The target is a DUF3850 domain-containing protein from Planctomycetota, and the sequence used may represent a single domain. The site spans helices, strands and loops, where acidic side chains lie alongside an arginine and a hydrophobic patch.

Target sequence: MTYEEIFEYVDAEPFRPFRIQMVSGRTFDIRHPENIRVGEHAVVVFEYQSDNDRVFERFKMLGLSLIETIEHIDSPMAQN

Starting antibody Fv: VH: EVQLVESGGVLVKPGGSLKLSCAASGFTFSKFDMSWVRQTPEKRLEWVATINHKRNKTYYTDDVKGRFTVSRDNARNNLFLQMSHLRSEDTGIYYCSRSQRFGELEFWGRGTTLTVSS VL: DIQMTQSPTSLSVSVGETVTITCRISENVGRNLAWYQQKEGKSPQLLVYAAAVPADGVPSRFSGSGSGTQYSLKINSLQSEDFGNYYCQHHRKGLSTFGGGTKVEIK

Predicted complex (target, then binder):
Amino acid sequence: MTYEEIFEYVDAEPFRPFRIQMVSGRTFDIRHPENIRVGEHAVVVFEYQSDNDRVFERFKMLGLSLIETIEHIDSPMAQN
Amino acid sequence: EVQLVESGGVLVKPGGSLKLSCAASGFTFSKFDMSWVRQTPEKRLEWVATINHKRNKTYYTDDVKGRFTVSRDNARNNLFLQMSHLRSEDTGIYYCSRSQRFGELEFWGRGTTLTVSS
Amino acid sequence: DIQMTQSPTSLSVSVGETVTITCRISENVGRNLAWYQQKEGKSPQLLVYAAAVPADGVPSRFSGSGSGTQYSLKINSLQSEDFGNYYCQHHRKGLSTFGGGTKVEIK
């Protein structure tokens, strides 16, 4: 996948939660735009331990070439 | 390859006006936020202005509000800084930079030098 | 107003030494802290973003750390190409501020 393709998910207005699926089958759910940074060769996904964005446990660097699919994961049955 | 080339820096008298340009290539310009940063003769870095990729939000450091206007032409891959009421404190090297969302300055141009002097 | 103090202002060091540069900020900026290197005659380059994430191509001897109001850049076993100026930057709500800079020069 390309930087631009992933950035469109991150920059969407309104933001919709999405899932990154790696070629390995591992997945990462992005529920807030602050949980991800998109670079030209990799994305960085942050894991929070609390509701405070001042606290994070770790980050993962995901190679763009290893991302298989991205899909929205917000509920289609939601009434909001 | 990402390239950012600033131009328009010259010697200007105090009170004068000037428009700086930055030509961008090697990426989809319309998808990225862009910033201006200046470096003083004392080597301090000062963020000047940011414009988001949709052109509907602009941000300025307090020193330049009302005097400087950042703009962009997404069709021509250009970033601009319109400056007026220039002061000697505005002297420096002006860099354009591609911003990651909300402020990391991933790539920097080579800079263009503005001198404000009598 | 967010106040930002970078220290030291300058360092005189030898190749192979370990260097620590500190950035203190008047309020918690969380992950919104970056580090830049500027070599003599060059434009600044991003070294570290989100407080601790190395930028693409940055050697492993560079590391960022910190949280809350204090952040550090560490250079382990400094190399001759590492001399230059270093800056921290915070960004929040579209606004940005740089630290005053640290000049790292050969002893």
């Amino acid at each position: 996948m390309t930087y631009e393709e992933i950035f469109e998910y991150v920059d969407a207005e309104p933001f919709r939660p999405f899932r990154i699926q790696m070629v390995s089958g591992r997945t990462f759910d992005i529920r807030h735009p602050e949980n991800i940074r998109v670079g030209e060769h990799a994305v960085v996904v942050f894991e929070y331990q609390s509701d405070n964005d001042r606290v994070f446990e770790r980050f993962k660097m995901l190679g763009l070439s290893l991302i298989e699919t991205i899909e929205h994961i917000d509920s289609p049955m939601a009434q909001n | 390859e990402v390239q950012l080339v600033e131009s328009g820096g010259v010697l200007v008298k105090p009170g004068g006006s000037l428009k700086l340009s930055c030509a961008a290539s090697g990426f989809t310009f319309s998808k990225f936020d862009m910033s201006w940063v200046r470096q003083t003769p004392e080597k301090r870095l000062e963020w000047v202005a940011t414009i988001n990729h949709k052109r509907n939000k602009t941000y300025y450091t307090d020193d330049v509000k009302g005097r400087f206007t950042v703009s962009r032409d997404n069709a021509r891959n250009n970033l601009f800084l319109q400056m007026s009421h220039l002061r000697s404190e505005d002297t420096g090297i002006y860099y354009c930079s591609r911003s990651q969302r909300f402020g990391e300055l991933e790539f920097w141009g080579r800079g263009t030098t503005l001198t404000v002097s009598s | 107003d967010i106040q930002m103090t970078q220290s030291p202002t300058s360092l005189s060091v030898s190749v192979g030494e370990t260097v620590t540069i500190t950035c203190r900020i008047s309020e918690n900026v969380g992950r919104n802290l970056a580090w830049y290197q500027q070599k003599e005659g060059k434009s600044p380059q991003l070294l570290v973003y989100a407080a601790a994430v190395p930028a693409d191509g940055v050697p492993s001897r560079f590391s960022g750390s910190g949280s809350g109001t204090q952040y550090s850049l560490k250079i382990n076993s400094l190399q001759s190409e590492d001399f230059g100026n270093y800056y921290c930057q915070h960004h929040r709500k579209g606004l940005s501020t740089f630290g005053g800079g640290t000049k790292v020069e050969i002893k």

Residues are numbered sequentially along each chain, not by an antibody scheme. All structures and changes in binding are computed, not measured.

## Variant 1

Heavy-chain F27L+F32Y+F102Y with light-chain D56Y ranks about level with the starting design, which remains the parent sequence. Heavy-chain Tyr102 trades packing on target Glu34 for Phe7, Arg37 and a hydrogen bond to the Ile36 backbone, while light-chain Tyr56 reaches target His41. Heavy-chain positions 27 and 32 gain nothing, and lost hydrogen bonds to target Glu4 and Tyr48 may offset the new contacts.

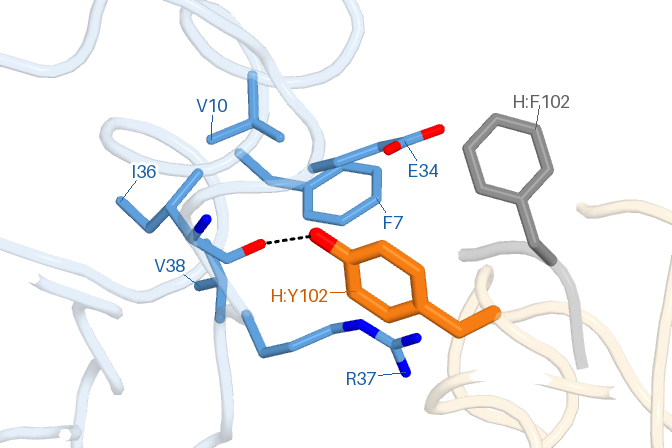
Heavy-chain F102Y near target Phe7, Ile36 and Arg37, with the old side chain gray, the new one orange and target residues blue. Throughout, dashed lines are the polar contacts of just the one model drawn; the text goes by what most predictions agree on, which may be fewer bonds.

## Variant 2

Heavy-chain F107Y leaves predicted affinity essentially unchanged and is not kept. Unlike phenylalanine, tyrosine rests against target Glu40 and hydrogen-bonds to it. Light-chain Arg31 meanwhile loses its hydrogen bond to target Tyr48, possibly cancelling the benefit.

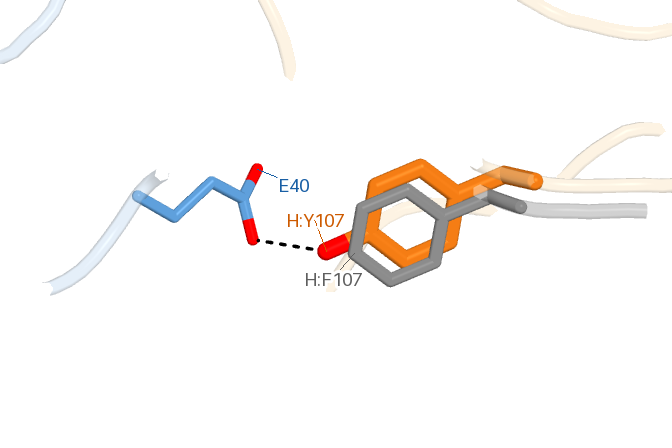
Heavy-chain F107Y beside target Glu40.

## Variant 3

Heavy-chain K31T+R101Q is predicted to bind better and becomes the parent sequence. Heavy-chain Thr31 gives up lysine's salt bridge to target Glu8 and lies against Glu4. Where heavy-chain Arg101 engaged target Val10, glutamine contacts Arg37 and hydrogen-bonds to the backbone of Ile36 and Val38. Heavy-chain Lys57 also gains a salt bridge to target Glu13. A neutral amide plausibly suits exposed strand backbone beside an arginine, although neither swap is tested alone.

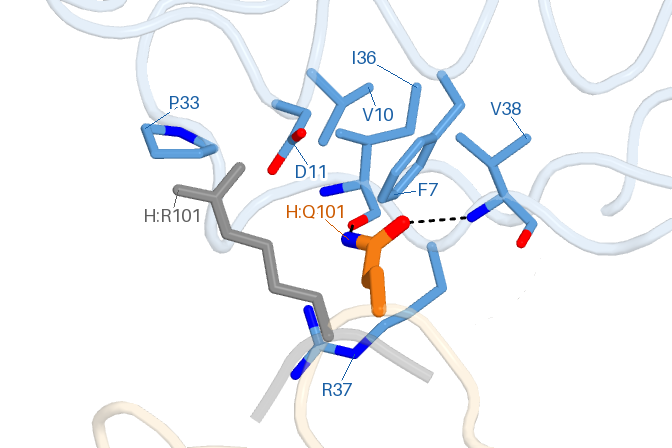
Heavy-chain R101Q with target Val10, Ile36, Arg37 and Val38.

## Variant 4

With heavy-chain F102Y, the design is about as likely to bind, by the model, and the parent sequence stands. Both rings lie against target Pro33 and Arg37. Tyrosine adds a hydrogen bond to the Pro33 backbone, which may only replace one made by water.

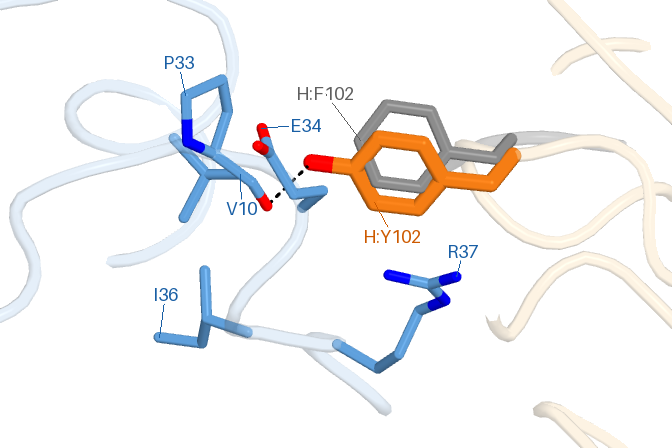
Heavy-chain F102Y near target Pro33 and Arg37.

## Variant 5

Heavy-chain F27L+T28N+F32W+F102L ranks about the same and is set aside. In the heavy chain, Trp32 keeps target Tyr3 but loses Glu40, and Leu102 keeps target Arg37 while exchanging Pro33 for Phe46. Positions 27 and 28 make little or no contact before or after. In this combination, position 102 apparently needs no aromatic ring.

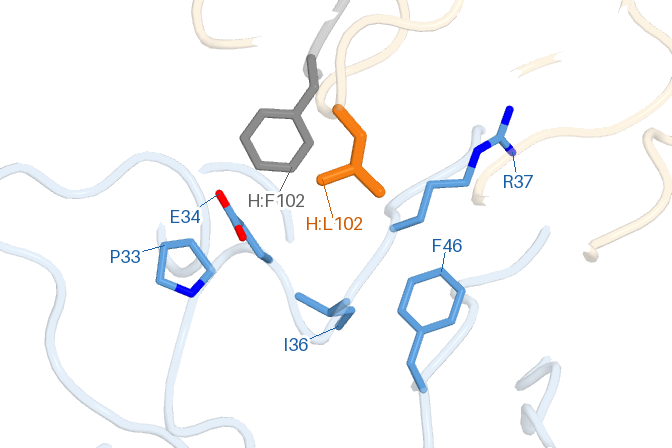
Heavy-chain F102L among target Pro33, Arg37 and Phe46.

## Variant 6

Heavy-chain T28D with light-chain R31F is a poorer predicted binder and is dropped. The complex cannot be modelled reliably, so any explanation is tentative. Phenylalanine cannot reproduce the salt bridge from light-chain Arg31 to target Glu57, and the aspartate adds negative charge facing an acidic site.

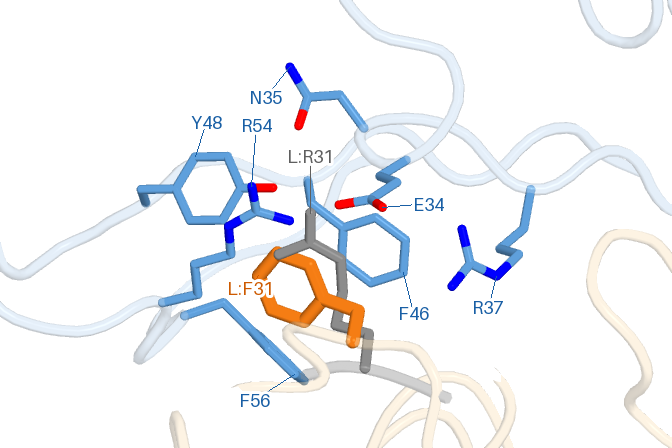
Light-chain R31F near target Glu34, Phe46 and Phe56.

## Variant 7

Heavy-chain T31M with light-chain A50D ranks lower and is not retained. Its binding geometry is uncertain. In the parent sequence, heavy-chain Thr31 touches target Glu4 and light-chain Ala50 sits against target Phe46, where a carboxylate would probably be costly to bury.

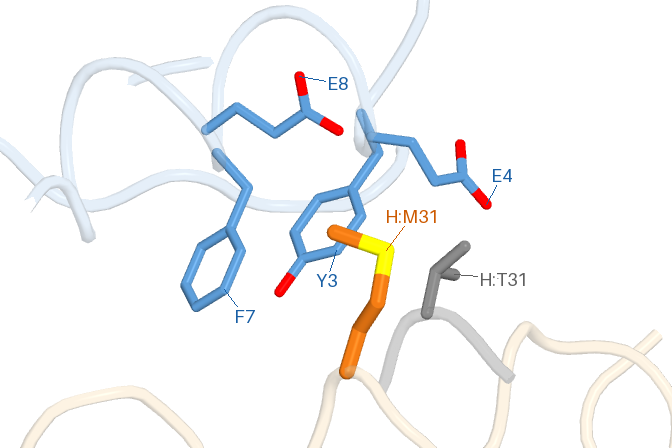
Heavy-chain T31M beside target Glu4, Phe7 and Glu8.

## Variant 8

With heavy-chain T31F+F102W and light-chain R31N+V53L, predicted affinity decreases, and the swaps are discarded. No dependable arrangement emerges. Larger side chains may crowd the interface, for instance where light-chain Val53 fits against target Val44, Phe46 and Phe59. Asparagine also lacks the charge that paired with target Glu57.

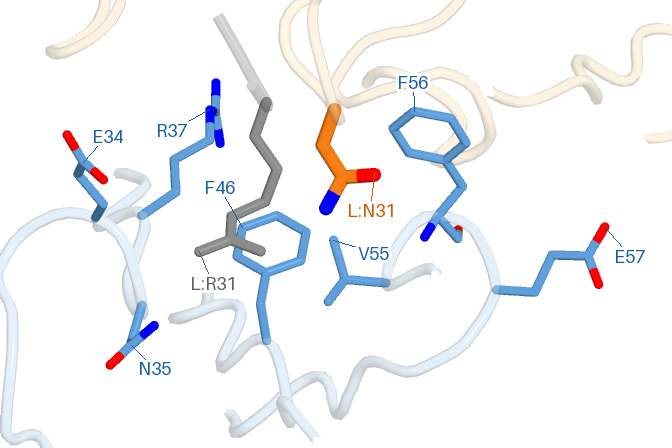
Light-chain R31N near target Phe46 and Glu57.

## Variant 9

Heavy-chain F32W+F102L+E104P with light-chain R31L is predicted to bind worse and is not kept. Target Arg37 loses its salt bridge to heavy-chain Glu104, along with packing from heavy-chain position 102 and light-chain Tyr49. Light-chain Leu31 still touches target Phe46 but cannot pair with Glu57. Because F32W and F102L are tolerated in variant 5, the lost charge pairs are the likelier cause.

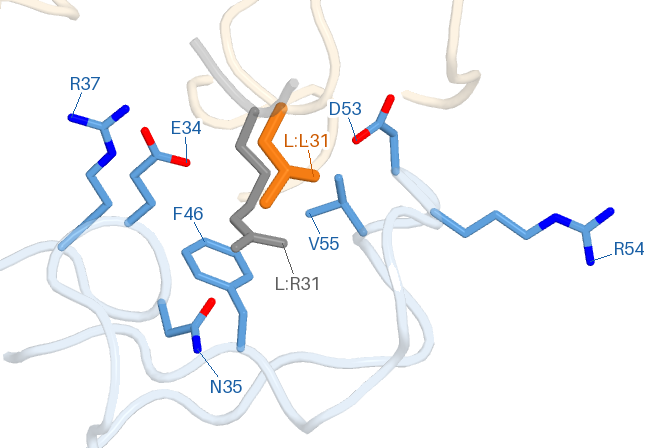
Light-chain R31L near target Arg37 and Phe46.

## Variant 10

Heavy-chain F32H+K57E+F102Y with light-chain R31I is less likely to bind, by the model, and is dropped. Heavy-chain His32 loses the packing on target Tyr3 and Glu40, and the K57E charge reversal removes the salt bridge to target Glu13. Light-chain Ile31 meets target Phe46 and Phe56 but forfeits the pairing with target Glu57. F102Y is neutral alone, which points toward the other swaps.

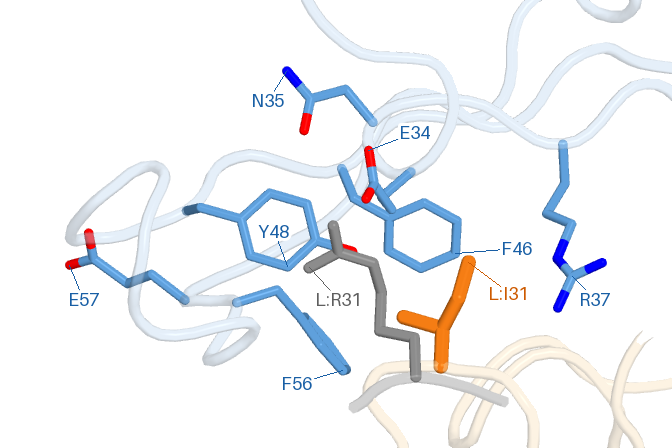
Light-chain R31I with target Phe46, Phe56 and Glu57.

## Variant 11

Heavy-chain R98F ranks lower, so the arginine stays. The variant has no reliably placed interface, but this single swap removes the charge that pairs with target Glu40, suggesting that the salt bridge helps anchor the binder.

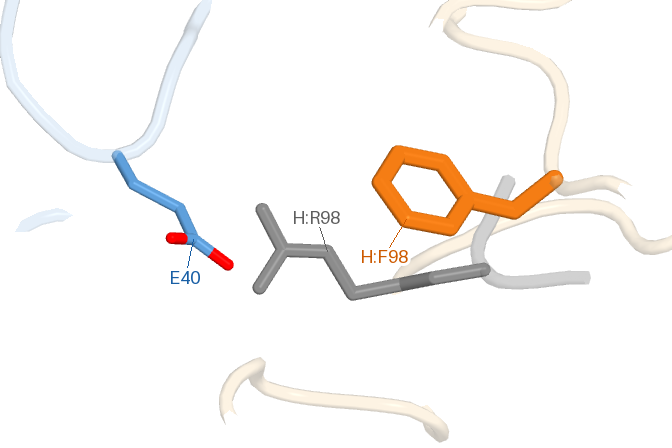
Heavy-chain R98F beside target Glu40.

## Variant 12

Light-chain N32D is predicted to bind about equally well and is not adopted. A hydrogen bond to target Arg37 becomes a salt bridge. That arginine already pairs with heavy-chain Glu104, so a further carboxylate may add little.

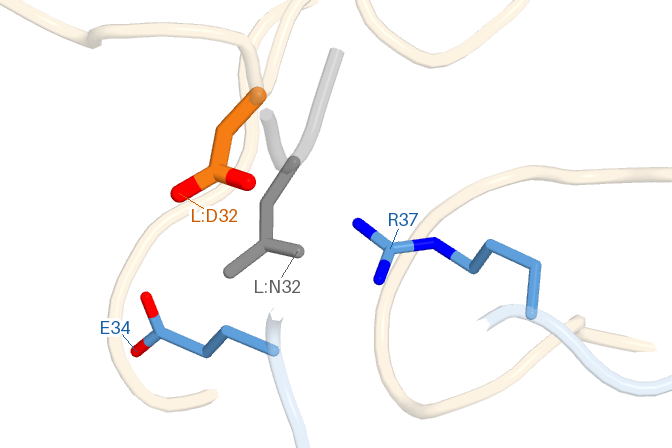
Light-chain N32D with target Glu34 and Arg37.

## Variant 13

Light-chain D56L leaves predicted affinity much as it was, and the parent sequence is unchanged. Leucine settles against target His41, which aspartate only grazes. As with tyrosine in variant 1, fuller contact here brings no evident reward.

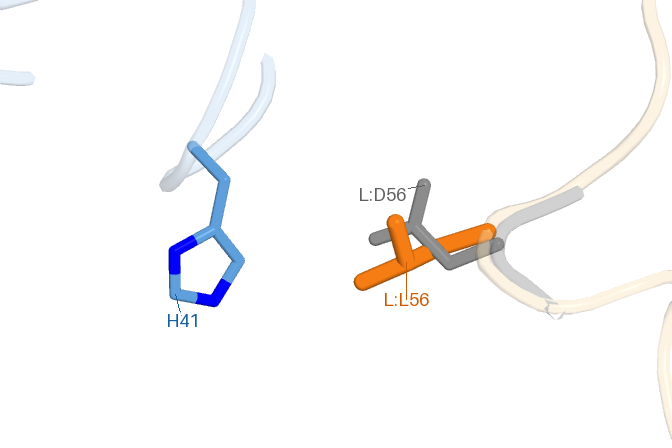
Light-chain D56L beside target His41.

## Variant 14

Heavy-chain F102D with light-chain Y49L is a poorer predicted binder and is discarded. Both original rings lie against target Arg37. Aspartate substitutes a salt bridge and loses target Pro33, while leucine makes no lasting contact. Aromatic packing around the arginine seems worth more than additional charge.

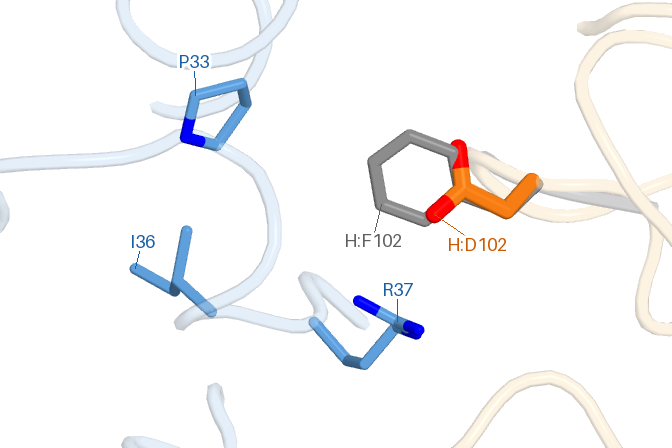
Heavy-chain F102D near target Pro33 and Arg37.

## Variant 15

Light-chain N32Y is predicted to bind far better and becomes the parent sequence. Asparagine hydrogen-bonded to target Arg37, whereas the longer tyrosine bonds to Glu34. Heavy-chain Gln100 now lies against target Arg37 and bonds to the Val38 backbone, although contacts with Glu13 and Pro33 lapse. Heavy-chain Lys54 pairs with target Asp11, but it also does so in variants 12 to 14 without improvement. Since aspartate at light-chain position 32 is neutral, the gain probably reflects tyrosine's reach and bulk, and a better-seated heavy-chain loop.

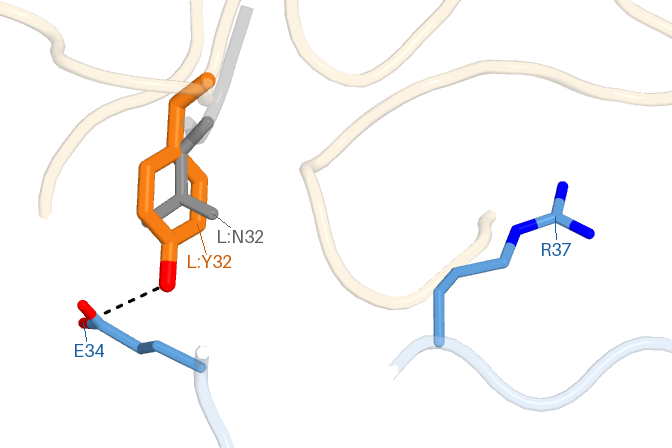
Light-chain N32Y with target Glu34 and Arg37.

## Variant 16

With light-chain Y49N, predicted affinity decreases sharply, and tyrosine is retained. Asparagine still contacts target Arg37 and even adds a hydrogen bond, so the contacts do not explain the loss. The broad ring of this framework residue may give support that a small amide cannot.

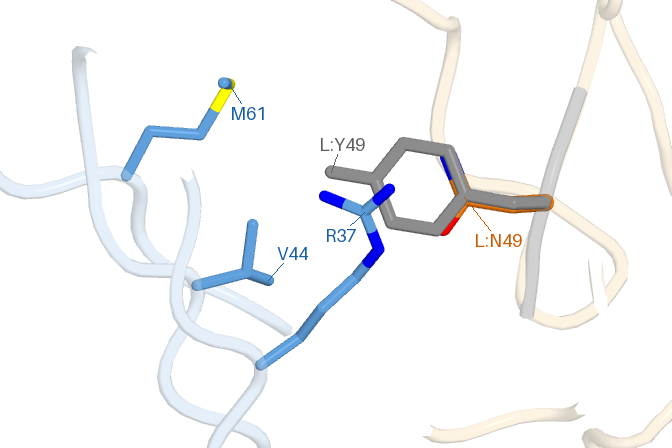
Light-chain Y49N near target Arg37, Val44 and Met61.

## Variant 17

Heavy-chain R98Y+F102Y with light-chain R31I+Y49D ranks far lower and is dropped. No trustworthy complex is obtained. The swaps remove the arginines that pair with target Glu40 and Glu57 and the light-chain ring beside target Arg37, consistent with earlier losses involving these positions.

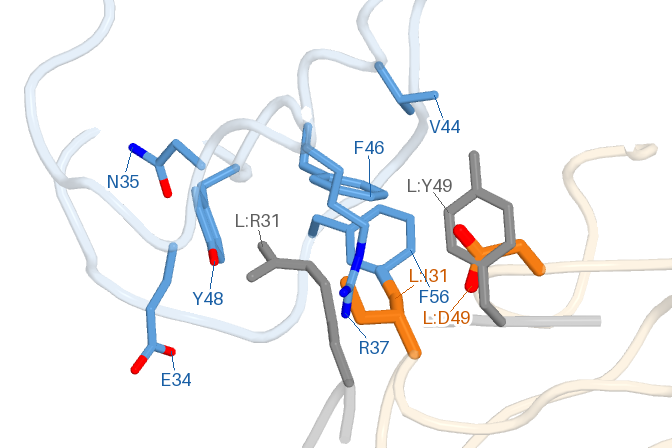
Light-chain R31I+Y49D around target Glu34, Arg37 and Phe46.

## Variant 18

With heavy-chain F32Q+S99V+F107Y and light-chain G30P, predicted affinity increases, and the swaps are kept. Heavy-chain Gln32 adds a hydrogen bond to its packing on target Tyr3. It releases target Glu40, which heavy-chain Tyr107 and Val2 now cover. Light-chain Pro30 reaches target Val55, where glycine had no stable contact, and may stiffen its loop. Heavy-chain position 99 has no stable contact either way. No single swap can be credited, and F107Y alone is neutral in the starting background.

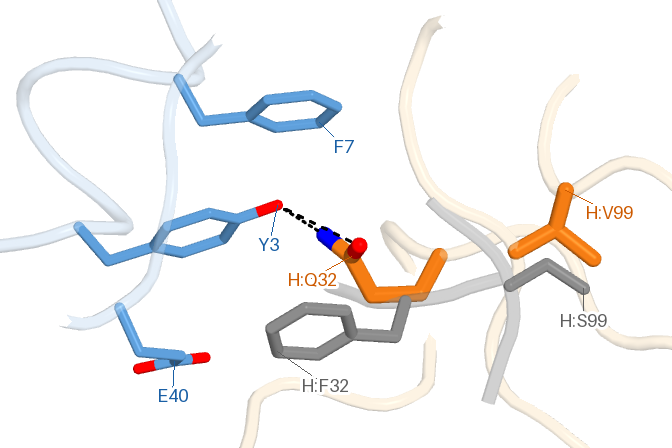
Heavy-chain F32Q+S99V with target Tyr3, Phe7 and Glu40.

## The resulting interface

Variant 18 is the best design overall, with a confidently modelled interface, and is predicted to bind far better than the start. It carries heavy-chain K31T+F32Q+S99V+R101Q+F107Y and light-chain G30P+N32Y.

Final sequence: VH: EVQLVESGGVLVKPGGSLKLSCAASGFTFSTQDMSWVRQTPEKRLEWVATINHKRNKTYYTDDVKGRFTVSRDNARNNLFLQMSHLRSEDTGIYYCSRVQQFGELEYWGRGTTLTVSS VL: DIQMTQSPTSLSVSVGETVTITCRISENVPRYLAWYQQKEGKSPQLLVYAAAVPADGVPSRFSGSGSGTQYSLKINSLQSEDFGNYYCQHHRKGLSTFGGGTKVEIK

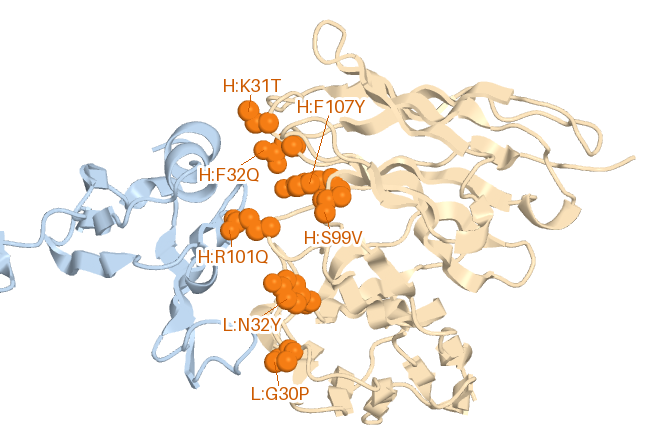
The final complex, with the target pale blue, the binder pale orange and side chains that differ from the start as orange spheres.

The predictions favor surrounding target Arg37 with both packing and charge: a ring at light-chain 49, a hydrophobic side chain at heavy-chain 102, and glutamates at heavy-chain 104 and 106. Nearby, glutamine at heavy-chain 101 suits the target's strand backbone. Tyrosine at light-chain 32 gives the clearest single gain, although its bond to target Glu34 does not persist in the final model.

Around this center, the favored designs meet target acids with basic residues: heavy-chain Arg98 for Glu40, heavy-chain Lys54 and Arg55 for the Asp11 and Glu13 region, and light-chain Arg31 for Glu57 or, in the final model, Asp53. Compact light-chain Ala50, Val53 and Pro54 cover the target's Val44, Phe46 and Phe59 patch. The predictions argue against replacing heavy-chain Arg98 or shrinking light-chain Tyr49 and, less certainly, against removing the other charge pairs or placing charge or bulk on that patch. An added hydrogen bond or salt bridge alone often brings no predicted gain.